# Fitting a minibinder to a MoaD/ThiS family protein

The starting design is a 90-residue minibinder that lays its first two helices, and the loop between them, against a MoaD/ThiS family protein from Actinomycetes.

Target: MPHLIVPGSWHNVTSGKVRSELPAANLRELLDTFVRSHPEAGYRLYSPAGELLPYHLFLVDGEQVPRTTPADDVELAPGSRVEIIAPLAGG

Starting design: MHELLRIFLEHVKYMRKGFGEGKLSAANLADTLDEIAAFLIQNVVGPGLATREDWEEFFRELREQAEKGSPEFKRILERFIRRVEEAVAQ

Co-folded model of the target and the binder:
């Protein structure tokens, strides 16, 4: 299963859990599954229309996902490591 | 630039709704704003927009009231949203 790592600043949204193993074939499915378990995280990730907000950066196996790539199109392999990166001053 | 501010406006209104419905705590709403503050400050630049200091002041005040559990939290959030609406209209 893919691994999801959330920012440490999310401790109140995740009850201190920063790493999850979740069944998912792509990035959108991973985030949806995570939000089902942690509903308040949805307010950090999605607009009311369900579109991914532009604030966070995503790494898949250490490589940045381009902001223009739809999350549905970001395929995950078994054991993929996905990191959510909080917005940074460097952009 | 205006598009990012419009996205933020819609987002903060959504959080206000979630707070009012008991789906999002005041503390987590304030934490979310703190987390994205750097993004907003860096990417919301131009004539008629609130200054960096103004944004920092609103975020700080809102967090303080959330920590207190104060009824002022909602009033300050509403004022903040009005400021963002005015900025979008510019």
């Amino acid at each position: 299963m893919p691994h999801l790592i959330v920012p440490g600043s999310w401790h109140n949204v995740t009850s201190g859990k920063v790493r999850s193993e979740l069944p998912a074939a792509n990035l959108r499915e991973l985030l949806d599954t995570f939000v089902r378990s942690h509903p308040e995280a949805g307010y950090r990730l999605y607009s009311p229309a369900g579109e991914l907000l532009p604030y966070h950066l995503f790494l898949v196996d250490g490589e940045q996902v381009p902001r223009t790539t739809p999350a549905d199109d970001v395929e995950l392999a078994p054991g993929s490591r996905v990191e959510i990166i909080a917005p940074l001053a460097g952009g | 630039m205006h598009e990012l501010l419009r996205i933020f406006l819609e987002h903060v209104k959504y959080m206000r709704k979630g707070f009012g419905e008991g789906k999002l705590s005041a503390a987590n709403l304030a934490d979310t704003l703190d987390e994205i503050a750097a993004f907003l400050i860096q990417n919301v630049v131009g004539p008629g927009l609130a200054t960096r200091e103004d944004w920092e002041e609103f975020f700080r005040e809102l967090r303080e009231q959330a920590e207190k559990g104060s009824p002022e939290f909602k009033r300050i959030l509403e004022r903040f949203i009005r400021r963002v609406e005015e900025a979008v209209a510019q």

Helix 1 covers the target's Y43, P48 and the stretch from L53 to Y55, while the loop meets target E40. Helix 2 makes polar contacts around target R44 and continues toward P87. Nobody has measured binding here; every structure and outcome is a computed prediction.

Each variant edits the binder and is compared with the baseline, the best design up to that point.

## Helix 1 and its neighbours

Binder F8 grazes target Y55, and binder Y14 rests on target Y43, S47 and P48. What does F8Y+Y14H do?

Predicted affinity increases, and this becomes the baseline. Y8 lies against target L53, P54 and Y55 and hydrogen-bonds to the Y55 backbone, while H14 keeps Y43 and P48. Either edit could be responsible.

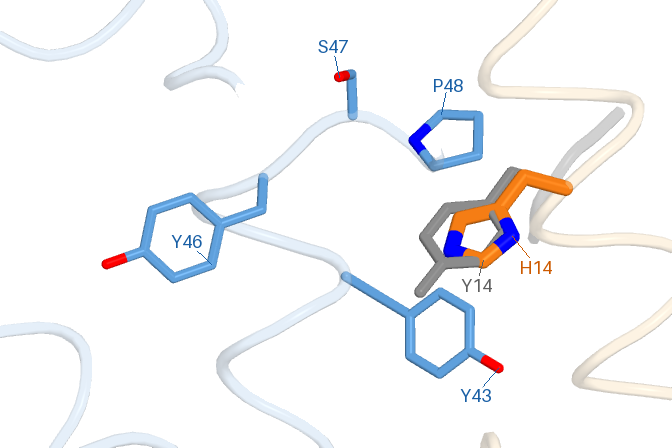
Y14H near target Y43 and P48, with the old side chain gray, the new one orange and target residues blue. Each close-up shows one of several predicted models, with close polar atoms joined by dashes; a bond that most other predictions lack is treated as absent in the text.

What about E10M+L24Y, where E10 has no steady partner and L24 leans on target Y43?

Predicted affinity decreases sharply, and the baseline stays. The binder can no longer be placed reliably, so contacts cannot explain the loss.

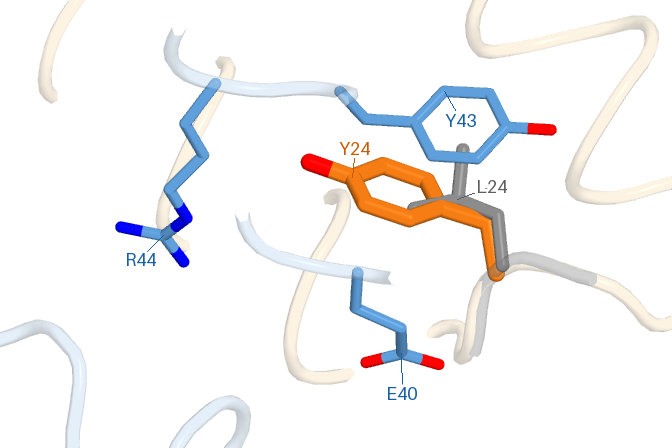
L24Y beside target E40, Y43 and R44.

Binder T32 hydrogen-bonds to target R44, and binder F39 covers target P54, Y55 and P87. How does T32I+F39L fare?

It is expected to hurt badly and is dropped. I32 touches target Y43 and R44 but has no hydroxyl for the hydrogen bond, and L39 misses P54. Both losses may contribute.

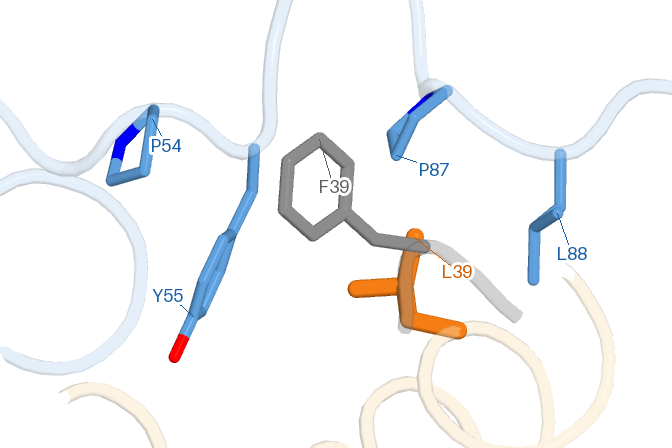
F39L near target P54, Y55 and P87.

Binder H11 hydrogen-bonds to the target's Y43 backbone and touches L53, while binder H14 meets Y43 and P48. What follows from H11W+H14M?

Predicted affinity falls steeply, so both histidines stay. No dependable pose emerges, leaving the cause open.

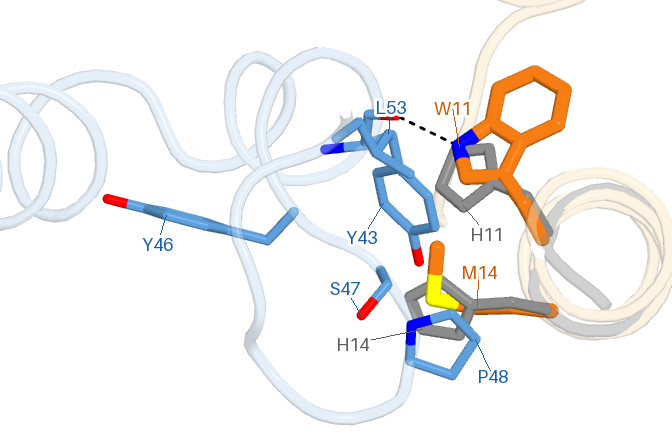
H11W+H14M near target Y43, P48 and L53.

And H11L+I36L+A38M, which replaces that same H11 along with residues touching target Y55 (I36) and P87 and L88 (A38)?

It is expected to hurt greatly and is discarded. M38 keeps its neighbours, but L11 retains only target L53, and L36 loses steady contact. Leucine's side chain cannot hydrogen-bond to the Y43 backbone, plausibly part of the cost.

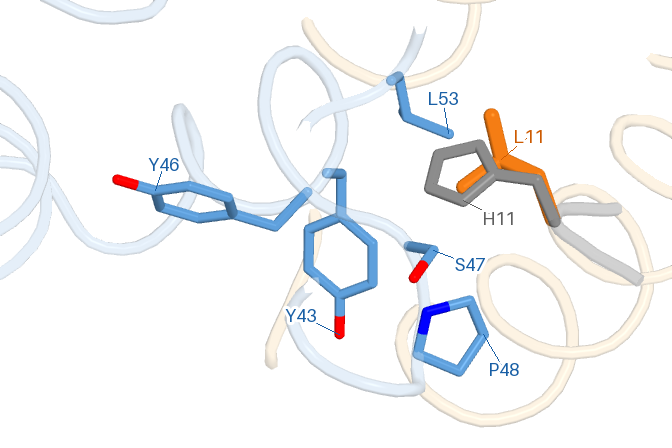
H11L beside target Y43 and L53.

## The loop and helix 2

Binder S25 hydrogen-bonds to target E40, F39 covers the target's Y55 patch, and R83 skims the target's tail. Where does S25T+F39G+R83G lead?

Predicted affinity is about unchanged, and the baseline stands. T25 keeps the backbone bond to E40, G39 hardly reaches the target, and G83 has no steady contact. The ring at 39 appears dispensable, at least in this combination.

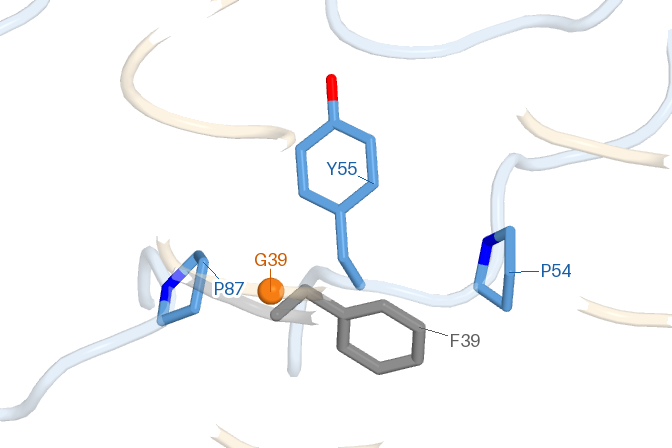
F39G near target P54, Y55 and P87.

Binder N28 hydrogen-bonds to both E40 and R44 of the target. What happens with N28D+R83Q, which also replaces the arginine near the target's tail?

Predicted affinity decreases greatly, and neither edit stays. D28 forms a salt bridge with R44 but puts negative charge beside E40, while Q83 loses the tail. Since the previous variant tolerates losing R83, repulsion is the likelier cause.

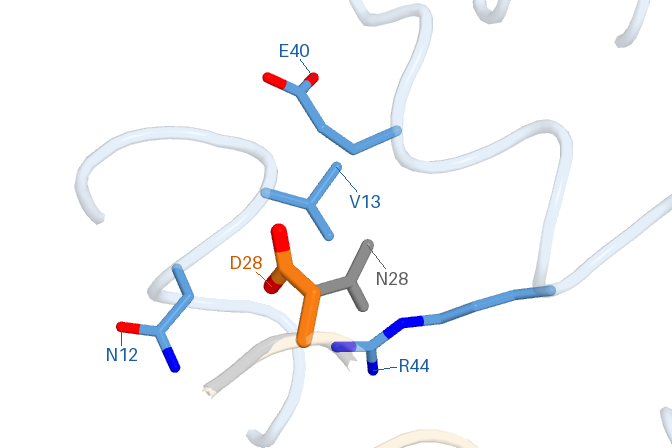
N28D beside target E40 and R44.

What should we expect from F19H+L24N+N43D, when L24 touches target Y43 and the other two have no steady partner?

It is expected to help and becomes the baseline. N24 still meets Y43, H19 and D43 make no steady contact, and binder E35 gains a hydrogen bond to target S9. These contacts do not clearly explain the gain.

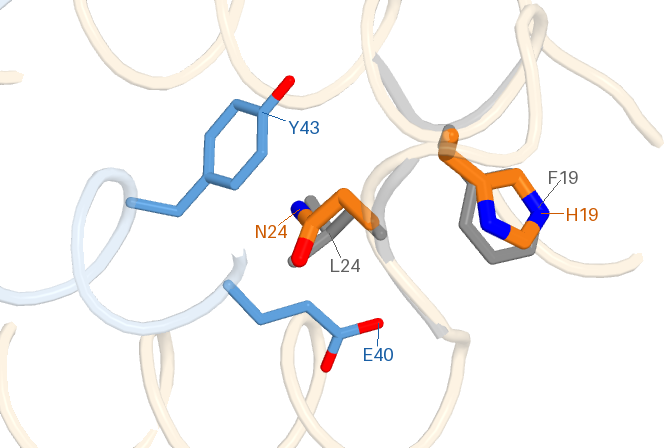
L24N+F19H with target E40 and Y43.

Binder E35 hydrogen-bonds to target S9, W10 and H56 and pairs with R44, while binder I36 touches target Y55. How does E35I+I36V compare?

Predicted affinity drops steeply, and the baseline holds. Both new side chains touch Y55, but the polar network at 35 disappears. Isoleucine probably leaves those target groups without a partner.

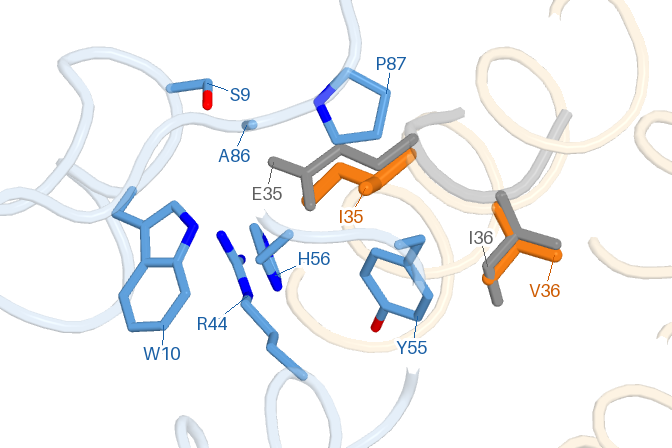
E35I+I36V among target W10, R44, Y55 and H56.

Binder G18 grazes target Y43, binder N24 rests against it, and S25 bonds to target E40. What comes of G18W+N24L+S25R?

The set is expected to hurt severely and is dropped. W18 reaches target Y43 and P48, L24 keeps Y43, and R25 forms a salt bridge with E40. Yet binder H11 and H14 stop nestling against Y43, so the added bulk may displace useful contacts.

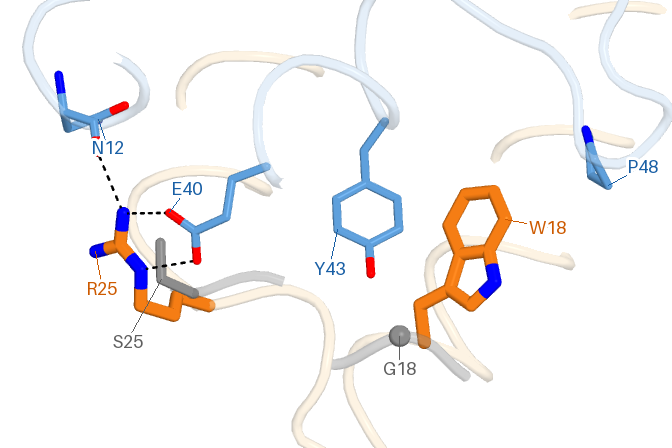
S25R+G18W near target N12, E40, Y43 and P48.

H11W+S25Y+R83W puts aromatics at positions that bond to target Y43, bond to E40 and brush A89, respectively. Which way does it go?

Predicted affinity decreases sharply, and nothing carries forward. W11 keeps the backbone bond and W83 settles on target A89 and G90, but W11 no longer lies against Y43 and Y25 loses E40. Those losses may outweigh the added contact at the edge.

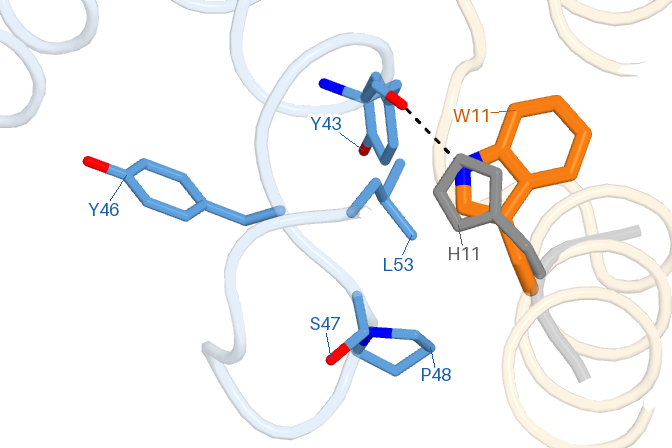
H11W beside target Y43 and L53.

Binder E10 has no steady contact, whereas E35 engages target S9, W10, R44 and H56. What does E10H+E35K bring?

It is expected to hurt greatly and is discarded. No reliable pose is found, but a positive lysine beside target R44 is a reasonable suspect.

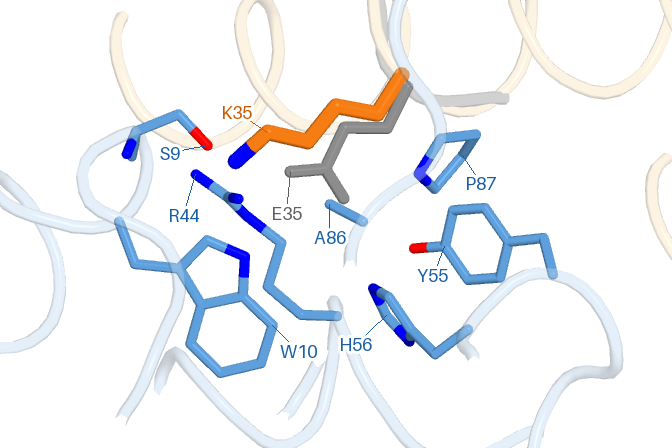
E35K, overlaid on the baseline's pose, near target W10, R44 and H56.

## Around target Y55 and E40

Binder Y8 touches target L53 through Y55 and bonds to the Y55 backbone, while N24 meets target Y43. What if Y8F+N24L restores both starting residues?

Predicted affinity increases, making this the baseline. F8 keeps target P54 and Y55 without the hydrogen bond, and L24 keeps Y43. Binder M15 regains Y43, and N28 gains a bond to target E40. Better nonpolar cover for Y43 may contribute, though neither edit is isolated.

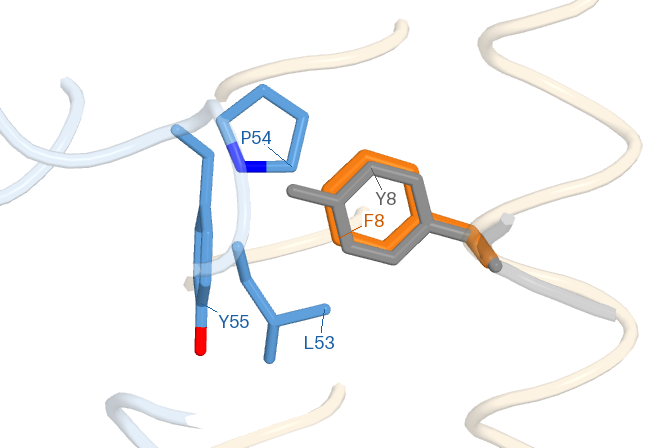
Y8F beside target L53, P54 and Y55.

How about I7V+F39L, which shrinks the side chains resting on target P54 (I7) and on Y55 and P87 (F39)?

Predicted affinity decreases steeply, so the baseline remains. Both residues keep their partners, but binder F8 loses P54 and Y55, and H11 shifts toward Y55. Helix 1 may be seated less well.

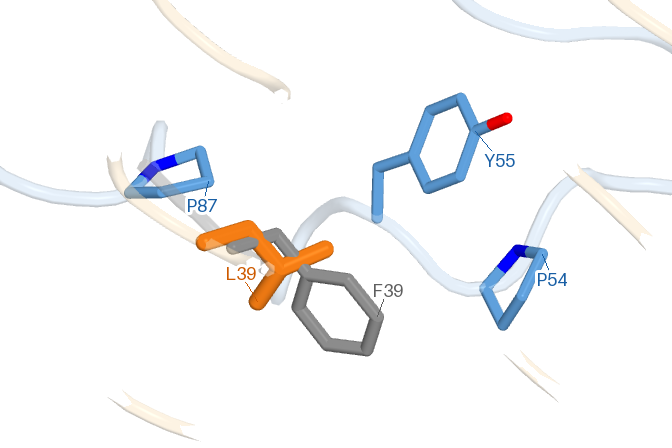
F39L with target P54, Y55 and P87.

With binder S25 bonded to target E40 and F39 on that same patch, what does S25K+F39Y change?

Little is expected to change, and the edits are not kept. Y39 holds target Y55 and P87, while K25 loses steady contact. The serine's bonds seem expendable here, unless the tyrosine compensates.

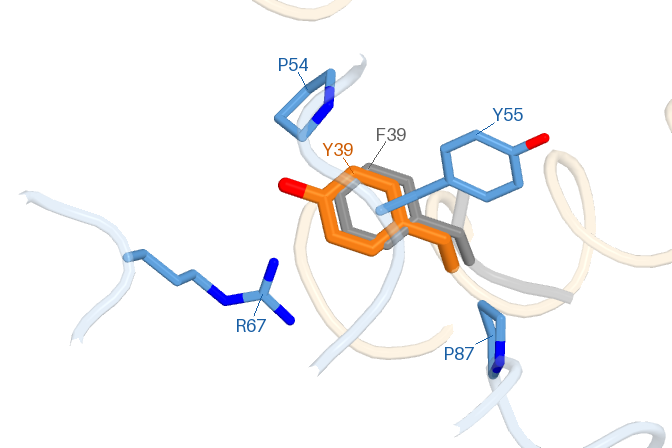
F39Y near target Y55, R67 and P87.

Binder L4 touches target P54, L24 touches target Y43, and N28 links target E40 and R44. How does L4A+L24F+N28H turn out?

It is expected to hurt badly and is dropped. F24 adds target E40 and H28 adds V13, but A4 loses P54 and H28 no longer hydrogen-bonds to R44. Either loss could matter.

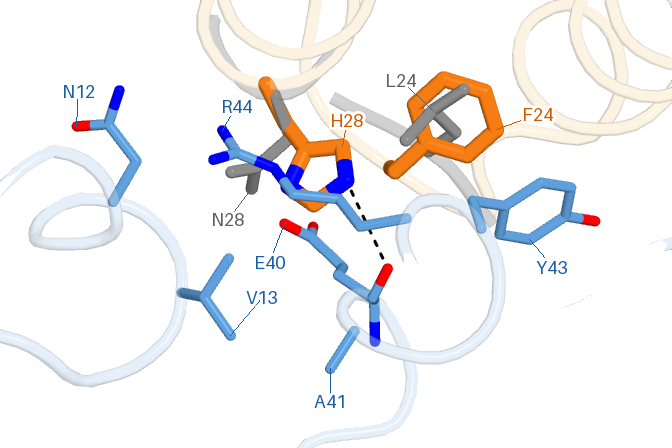
N28H+L24F among target V13, E40, Y43 and R44.

And M15Y+N28D, replacing the methionine against target Y43 and that same linking asparagine?

Predicted affinity falls sharply, leaving the baseline in place. Y15 adds a bond to the Y43 backbone, while D28 again pairs with target R44 close to E40. A second large loss with aspartate strengthens the case for repulsion.

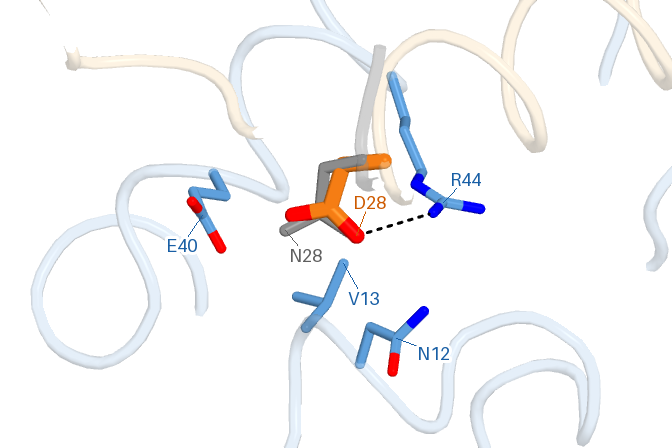
N28D near target N12, E40 and R44.

Binder I7 meets target P54, and F39 meets target Y55 and P87. What is the effect of I7L+F39D?

The pair is expected to hurt severely and is discarded. L7 adds target L53 and D39 keeps both neighbours, so the contacts offer no explanation. Holding a charge against these rings may be costly, though the edit at 7 could also matter.

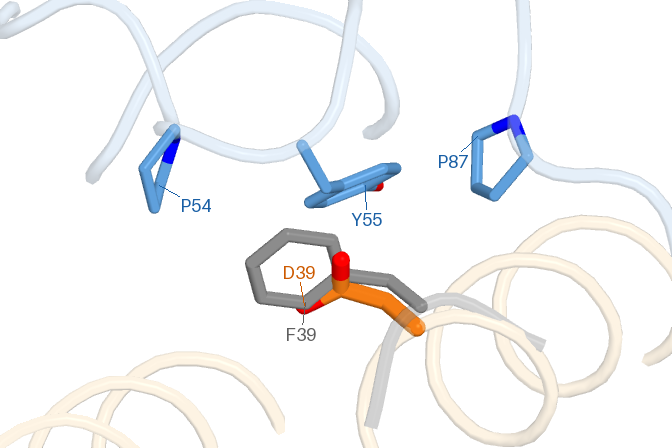
F39D beside target P54, Y55 and P87.

Binder F8 lies on target P54 and Y55, and T32 bonds to target R44. Where does F8W+T32Q land?

Predicted affinity stays about level, and the baseline is retained. W8 adds target L53, and Q32 trades its R44 bond for bonds to Y55 and the Y43 backbone. Binder D31 loses its salt bridge to R44, so gains and losses may cancel.

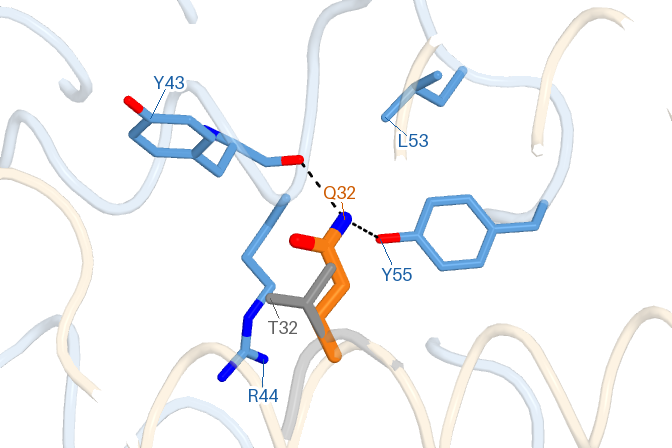
T32Q among target Y43, R44 and Y55.

## The whole interface

The best design comes from the Y8F+N24L variant. It differs from the start by Y14H+F19H+N43D, and its predicted affinity is much higher, with a confidently modelled interface. Of these three residues, only H14 steadily touches the target, and their separate contributions are unknown.

Final design: MHELLRIFLEHVKHMRKGHGEGKLSAANLADTLDEIAAFLIQDVVGPGLATREDWEEFFRELREQAEKGSPEFKRILERFIRRVEEAVAQ

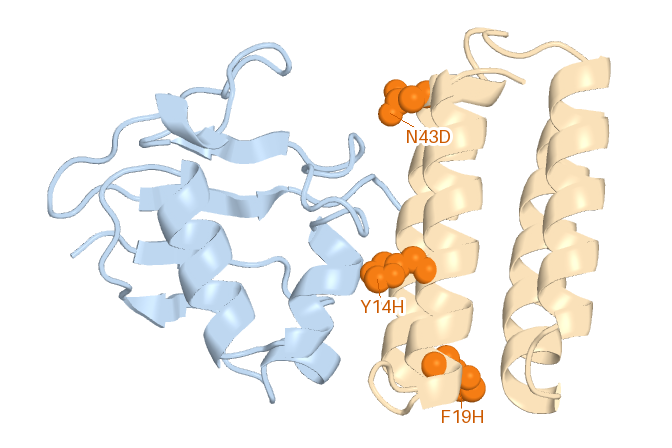
The final complex, with the target pale blue, the binder pale orange and side chains that differ from the start as orange spheres.

The predictions favor a polar centre on helix 2. Binder E35 supplies a carboxylate to target W10, H56 and R44, supported at R44 by an acid at 31 and a hydrogen-bonding side chain at 32. At 28, a neutral amide can serve both target E40 and R44.

Around that centre, they favor binder histidines at 11 and 14, with nonpolar M15 and L24, against target Y43. Hydrophobic binder residues L4, I7, F8, I36 and F39 cover target P54, Y55 and P87. Positions 8, 25 and 39 allow some variety in the combinations tried.

Because edits always come in groups, the cautions are inferences. The predictions favor avoiding a nonpolar or positive residue at 35, an acid at 28 or 39, replacement of H11, and extra bulk around target Y43.